# Designing a nanobody against a Bacillota acyl carrier protein

The target, acyl carrier protein from Bacillota: MQTAYENEIKERVIEVVKRNSMFNAENVSESSNIRRDHGIDSIKMVELVVDLEDEFDIEVDSCSLSFENFSTVELIIRYVIGKAGNGGEA

The starting nanobody, numbered sequentially along the chain: QVQLVESGGGLVQPGRSLRLSCAASGYTGTFKYMAWYRQAPGKQRELVASILSSGYPAYADSVKGRFTISRDNGKNTVYLQMNSLKPEDTAVYYCNVQVRKYWGQGTQVTVSS

The two are predicted to dock like this:
């Protein structure tokens, strides 16, 4: 089921972002901007991306390490779903 | 079983340099993420520099242009070259591998005239 699978990914992404937040971690949501709302600057974003790679067993190329791809939690969720989608369903 | 051994700390005068090393053992692959953190008395531990297995480095703004992180993947060892040291760089420096998972015991860096 797409909805149950995607909801699991959303919940796990939110938890990863919370543990990487510098402030306001309790208010992490899909609409959050990770730099503005949670203090995740460029050096912290690399840490976040590596944490996501470990959580979801995916690989993020260094050339994809940018706020264009990772500025909001919603974008992060979409990125993870896209990376996991080819092997996510039997 | 991952063990981290840090070295290279010490007492130096401002403007001088130190090179920190951290050797990781107990792992048969290459760590994706290696980093240096530091903690000054009464302050929270802060991320100083990180480096990926690809060689991609990142730095805190406070150390850009003065510190250089590097690694030797064959030895699972990370280095921090600290140039132009300032009194505000005084801290215990910790090696970290796998985002905040494995930590060394720390090495003291003191910059004082």
């Amino acid at each position: 089921m797409q909805t149950a699978y995607e909801n699991e990914i959303k919940e796990r992404v939110i938890e990863v972002v919370k543990r990487n937040s510098m402030f306001n971690a309790e208010n992490v949501s899909e609409s959050s901007n990770i730099r503005r709302d949670h203090g995740i600057d460029s050096i912290k974003m690399v840490e976040l991306v590596v944490d996501l790679e470990d959580e979801f067993d995916i690989e993020v190329d260094s050339c994809s390490l940018s706020f264009e791809n990772f500025s909001t939690v919603e974008l992060i969720i979409r990125y993870v779903i896209g990376k996991a989608g080819n092997g996510g369903e039997a | 079983q991952v063990q981290l051994v840090e070295s290279g700390g010490g007492l130096v005068q401002p403007g001088r340099s130190l090179r920190l090393s951290c050797a990781a053992s107990g792992y048969t692959g290459t760590f994706k993420y290696m980093a240096w953190y530091r903690q000054a008395p009464g302050k929270q531990r802060e991320l100083v520099a990180s480096i990926l297995s690809s060689g991609y480095p990142a730095y805190a703004d406070s150390v850009k242009g003065r510190f250089t992180i590097s690694r030797d993947n064959g030895k699972n060892t990370v280095y921090l070259q600290m140039n132009s040291l300032k009194p505000e760089d005084t801290a215990v420096y910790y090696c970290n591998v796998q985002v905040r998972k494995y930590w060394g015991q720390g090495t003291q860096v003191t910059v004082s005239s």

All structures here are computed, and every gain, loss or neutral effect is an estimate rather than a measurement.

## 1. Ala58Pro

Ala58Pro was predicted to be damaging relative to the starting nanobody, the first reference. In CDR2, Ala58 had rested against the target's Ile43, but the mutant could not be placed reliably. Proline restricts the backbone and removes an amide hydrogen, which may have distorted this segment.

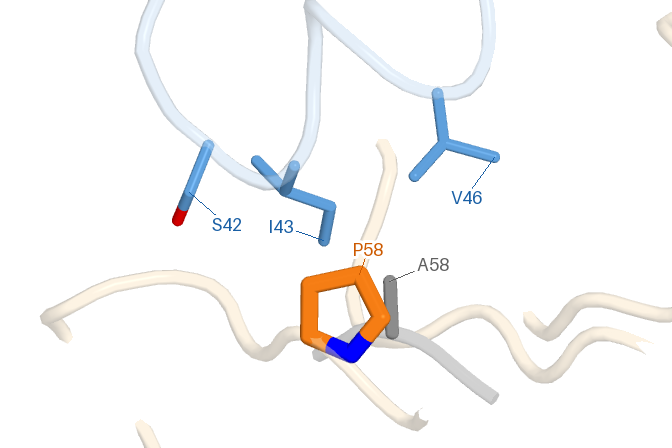
Ala58Pro near Ser42, Ile43 and Val46, with the old side chain gray, the new one orange and target residues blue. The close-ups each come from a single predicted structure, whose polar contacts are dashed; the text follows the consensus of the predictions, so the two can differ.

## 2. Lys32Thr and Leu52Gly

With Lys32Thr and Leu52Gly, predicted binding was sharply reduced and the binding mode became uncertain. Lys32 in CDR1 had formed a salt bridge with the target's Glu53, while Leu52 in CDR2 lay against its Val46. Threonine has no charge and glycine no side chain, so either loss could have mattered.

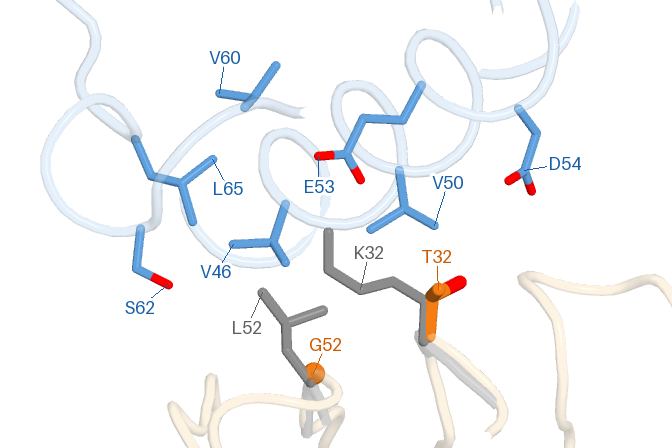
Lys32Thr and Leu52Gly laid onto the reference pose, near target Val46 and Glu53.

## 3. Tyr33Arg and Leu52Ser

Pairing Tyr33Arg with Leu52Ser was predicted to be damaging. Tyr33 in CDR1 had hydrogen-bonded to the target's Glu47 and pressed against both Glu47 and Val50. No dependable complex emerged. Arginine could complement glutamate but lacks an aromatic ring, and polar serine probably made a poor partner for the target's Val46.

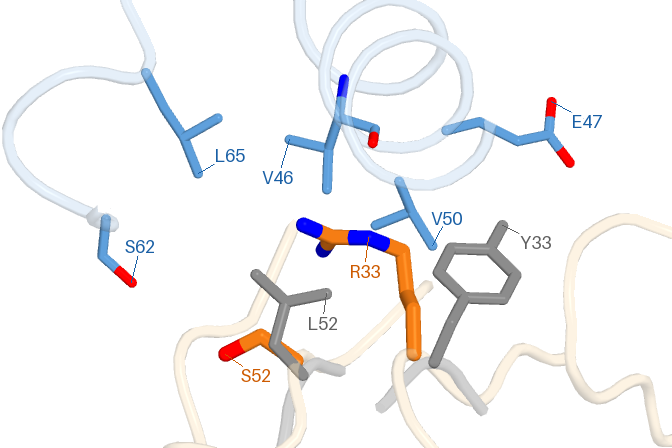
Tyr33Arg and Leu52Ser laid onto the reference pose, near target Val46, Glu47 and Val50.

## 4. Lys32Thr and Val99Leu

Lys32Thr with Val99Leu greatly reduced predicted binding, leaving the nanobody's position unresolved. Val99 in CDR3 had nestled against the target's Glu47 and Val50, where the longer leucine may not have fitted. The salt bridge to target Glu53 was also removed, so neither substitution could be singled out.

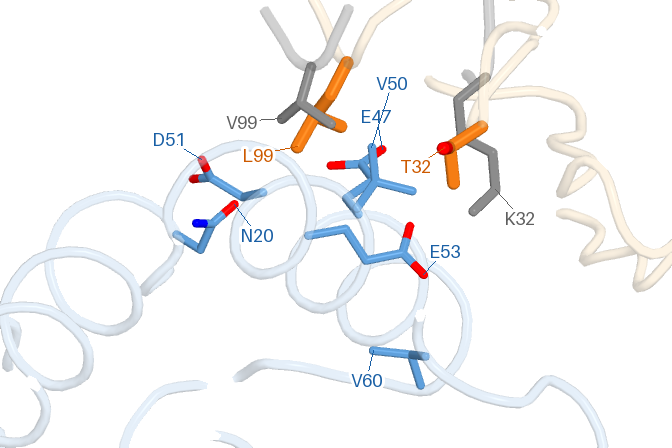
Lys32Thr and Val99Leu near target Glu47, Val50 and Glu53.

## 5. Tyr33Asp and Arg100Tyr

Tyr33Asp plus Arg100Tyr was predicted to be severely damaging. Arg100 in CDR3 had formed salt bridges with the target's Glu47 and Asp51, and hydrogen bonds with Asn20 and the Arg19 backbone. The mutant had no trustworthy pose. Removing a positive charge while adding a negative one probably clashed with this acidic patch.

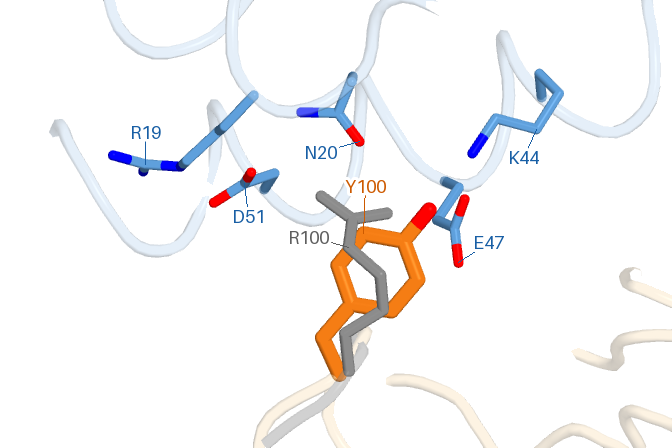
Arg100Tyr laid onto the reference pose, near target Arg19, Asn20, Glu47 and Asp51.

## 6. Lys32Tyr and Ser50Tyr

Predicted binding fell steeply with Lys32Tyr and Ser50Tyr, and no clear docking arrangement remained. Ser50 in CDR2 had only grazed the target's Ile43 and Val46. A ring there may have caused crowding, while tyrosine at position 32 could not reproduce the charge pairing with target Glu53.

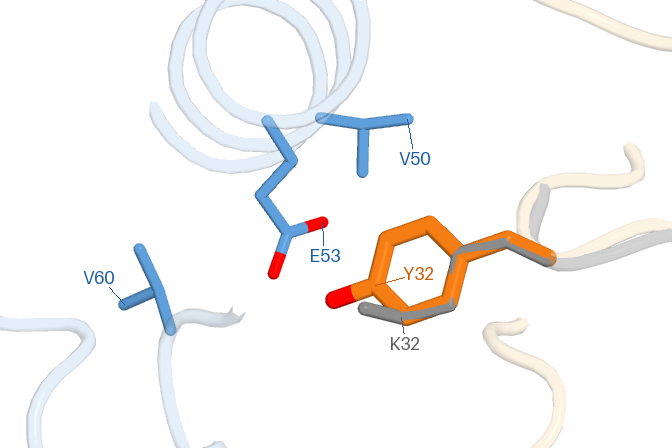
Lys32Tyr laid onto the reference pose, near target Val50, Glu53 and Val60.

## 7. Leu52Tyr

Leu52Tyr alone was predicted to be highly damaging. Leucine had offered a nonpolar surface to the target's Val46, whereas the tyrosine mutant could not be positioned with confidence. The larger ring or its polar hydroxyl may have been hard to accommodate.

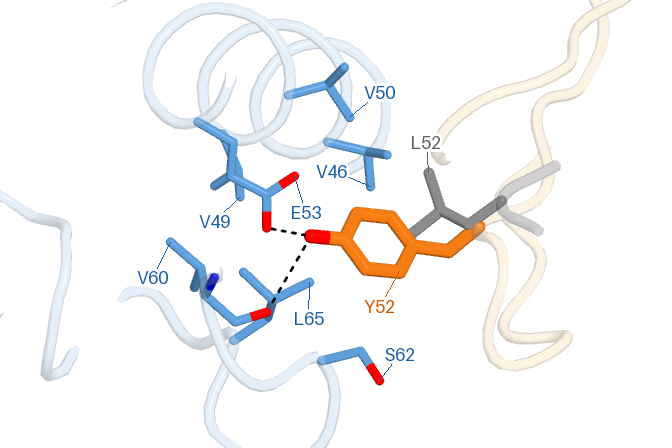
Leu52Tyr near target Val46, Val50 and Leu65.

## 8. Tyr33Phe and Arg100Lys

Together, Tyr33Phe and Arg100Lys strongly reduced predicted binding and left the pose in doubt. Phenylalanine lacks the hydroxyl that can bond to the target's Glu47. Lysine keeps arginine's charge but has fewer hydrogen-bond donors to share among target residues. Either could have weakened the polar network.

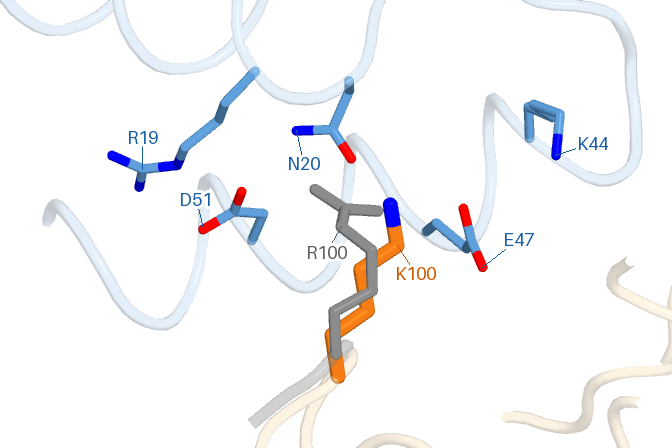
Arg100Lys near target Asn20, Glu47 and Asp51.

## 9. Leu52Phe

Leu52Phe was predicted to be very damaging, with no reliable placement of the nanobody. Since phenylalanine has no hydroxyl, polarity alone could not explain the trouble with rings here. The space beside the target's Val46 seemed to suit leucine's size and shape.

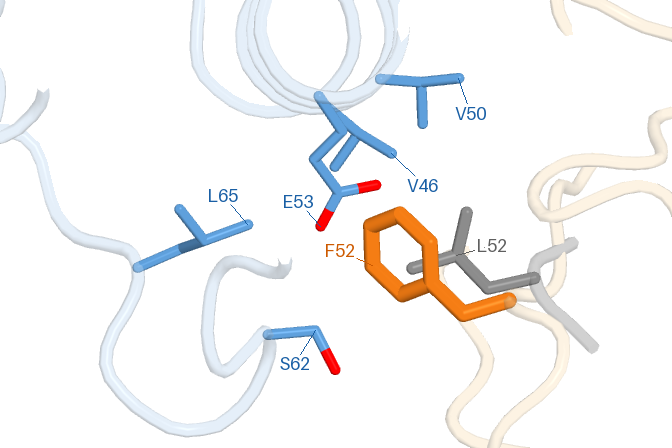
Leu52Phe near target Val46, Val50 and Leu65.

## 10. Tyr59Phe

Tyr59Phe was predicted to be advantageous, and this mutant became the reference. The CDR2 residue made only glancing contact with the target's Ile43, both before and after losing its hydroxyl. The contacts did not explain the gain.

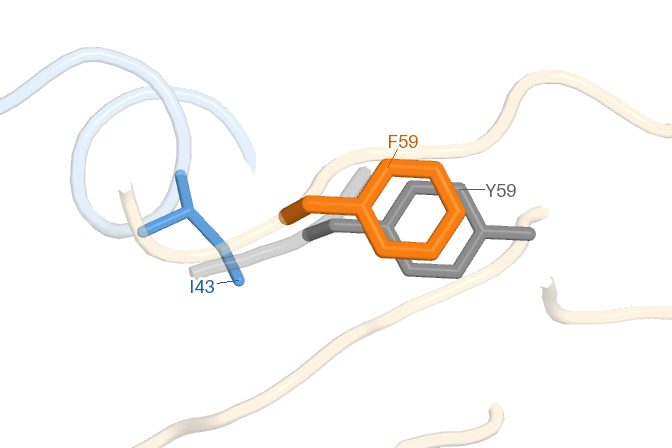
Tyr59Phe beside target Ile43.

## 11. Ala58Val and Phe59Tyr

Combining Ala58Val with Phe59Tyr greatly reduced predicted binding, and the complex became uncertain. The second substitution merely restored a residue compatible with the starting pose, so suspicion fell mainly on valine. As with proline, something larger than alanine may have fitted poorly against the target's Ile43.

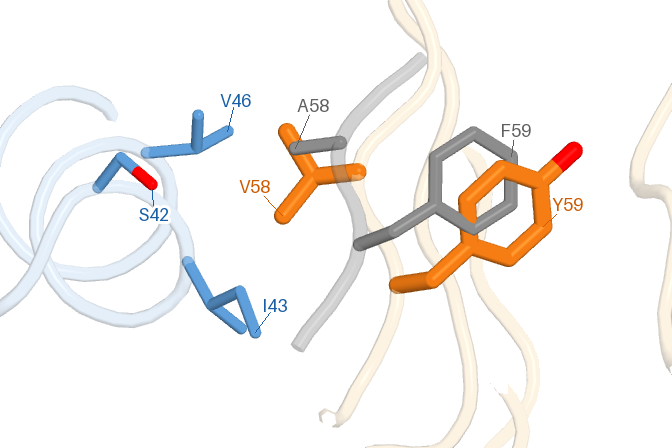
Ala58Val and Phe59Tyr near target Ser42, Ile43 and Val46.

## 12. Val99Asn

Val99Asn was predicted to be damaging. Asparagine stayed against the target's Val50 and gained hydrogen bonds to Asp51 and the Glu47 backbone. However, the nanobody's Arg100 lost its bond to Asn20, and its framework Leu47 lost contact with target Lys44. These losses, along with the cost of burying a polar group, may have outweighed the new bonds and the easing of a like-charge encounter between Arg100 and target Arg19.

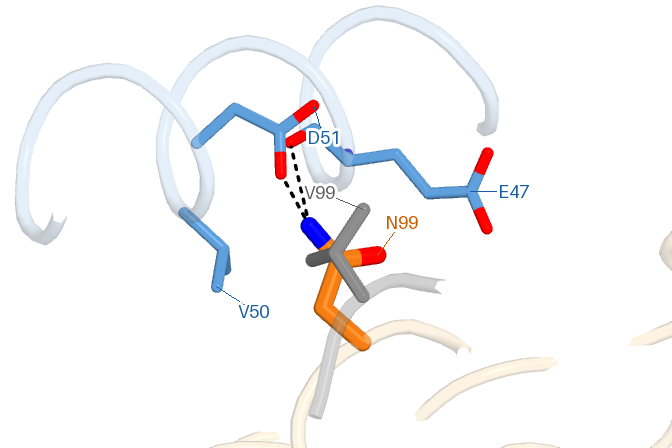
Val99Asn near target Glu47, Val50 and Asp51.

## 13. Tyr33Phe

On its own, Tyr33Phe sharply reduced predicted binding. The ring still lay against the target's Glu47 and Val50, but the hydrogen bond to Glu47 was gone. That pointed to the hydroxyl as a key feature, and suggested its loss could have sufficed to undermine mutant 8.

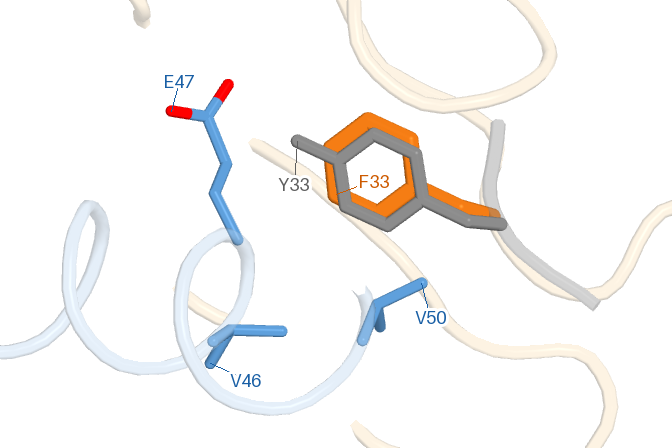
Tyr33Phe near target Val46, Glu47 and Val50.

## 14. Lys32Arg and Gln98Gly

Predicted binding was improved by Lys32Arg with Gln98Gly, and both were carried into the new reference. Arginine preserved the salt bridge to the target's Glu53 and added a hydrogen bond to its Val60 backbone, plausibly thanks to the broader guanidinium group. Position 98 in CDR3 had no persistent target contact either way, but glycine could have contributed by changing the loop's shape.

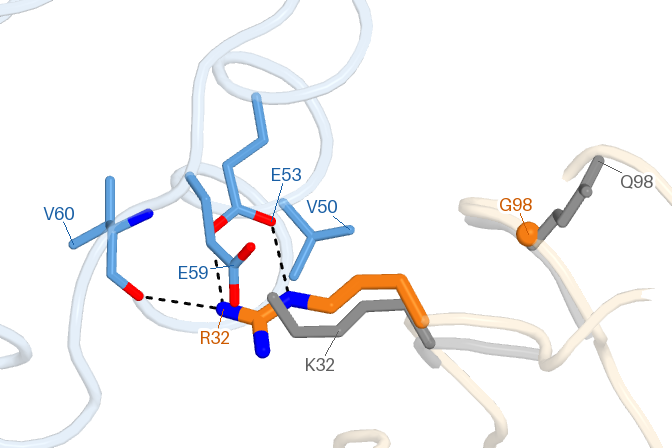
Lys32Arg and Gln98Gly with target Glu53 and Val60.

## 15. Arg32Tyr

Arg32Tyr was predicted to be strongly damaging. Tyrosine leaned on the target's Val50 and Glu53 and hydrogen-bonded to the latter, but gave up the salt bridge and the Val60 backbone bond. The nanobody's Tyr56 also lost contact with target Ser62. A neutral ring apparently could not replace a long, positive side chain.

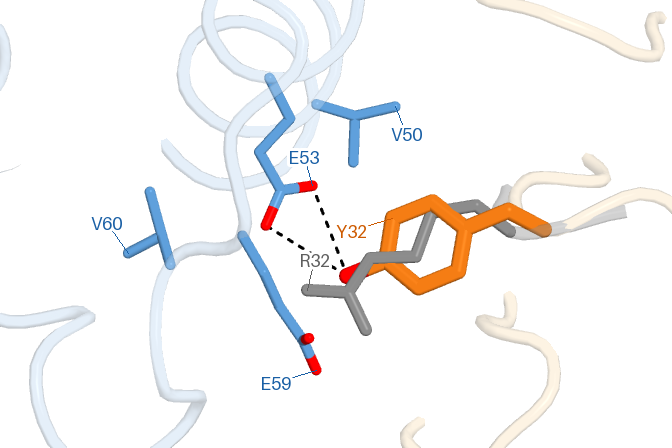
Arg32Tyr near target Val50, Glu53 and Val60.

## 16. Ser54Asp and Tyr56Phe

Ser54Asp with Tyr56Phe, both in CDR2, was predicted to be advantageous and became the reference. Ser54 had only brushed the target's Ser62, whereas aspartate hydrogen-bonded to it. Phe56 retained tyrosine's contacts with Ser62 and Leu65. The new bond may have helped, as may a less polar ring beside Leu65, but the two were not tested separately.

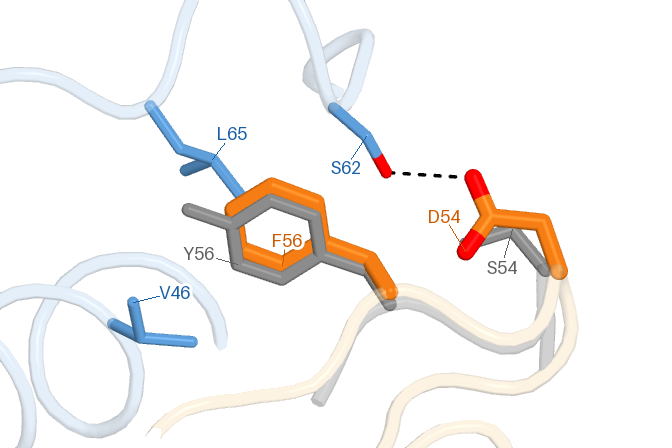
Ser54Asp and Tyr56Phe near target Ser62 and Leu65.

## What this target wants

Mutant 16 was the best design overall, with a confidently modelled interface and greatly improved predicted binding over the start. It carried Lys32Arg, Ser54Asp, Tyr56Phe, Tyr59Phe and Gln98Gly.

Its sequence: QVQLVESGGGLVQPGRSLRLSCAASGYTGTFRYMAWYRQAPGKQRELVASILSDGFPAFADSVKGRFTISRDNGKNTVYLQMNSLKPEDTAVYYCNVGVRKYWGQGTQVTVSS

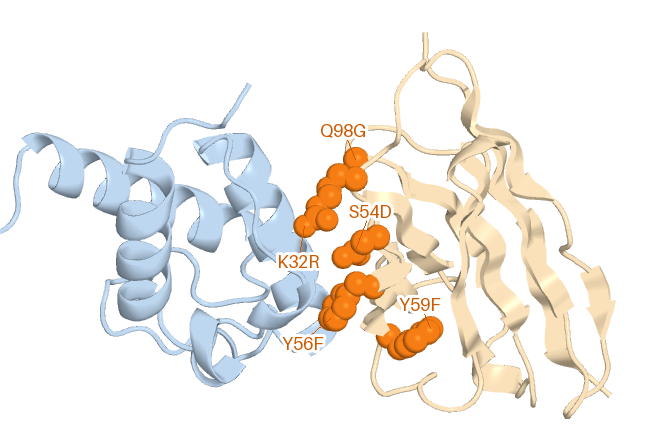
The final complex, with the target pale blue, the nanobody pale orange and the substituted side chains as orange spheres.

The predictions favor positive charges and hydrogen-bond donors facing the target's acidic helix. On the nanobody, Arg32 paired with Glu53 and reached the Val60 backbone, while Arg100 engaged Glu47, Asp51 and Asn20. Tyr33 and framework Tyr37 both hydrogen-bonded to target Glu47.

They also favor closely fitting nonpolar side chains: the nanobody's Leu47 and Ala58 against Ile43, Leu52 against Val46, Val99 against Val50, and Phe56 against Leu65. Asp54 supplied a partner for target Ser62. Phe59 was favored for unclear reasons, and Gly98 was never tested alone.

The changes to avoid, according to these predictions, are losing the charge at position 32 or the hydroxyl at 33, putting a ring at 52, enlarging 58, and making 99 polar. Replacing Arg100 or enlarging Ser50 also fared badly, though only alongside other substitutions.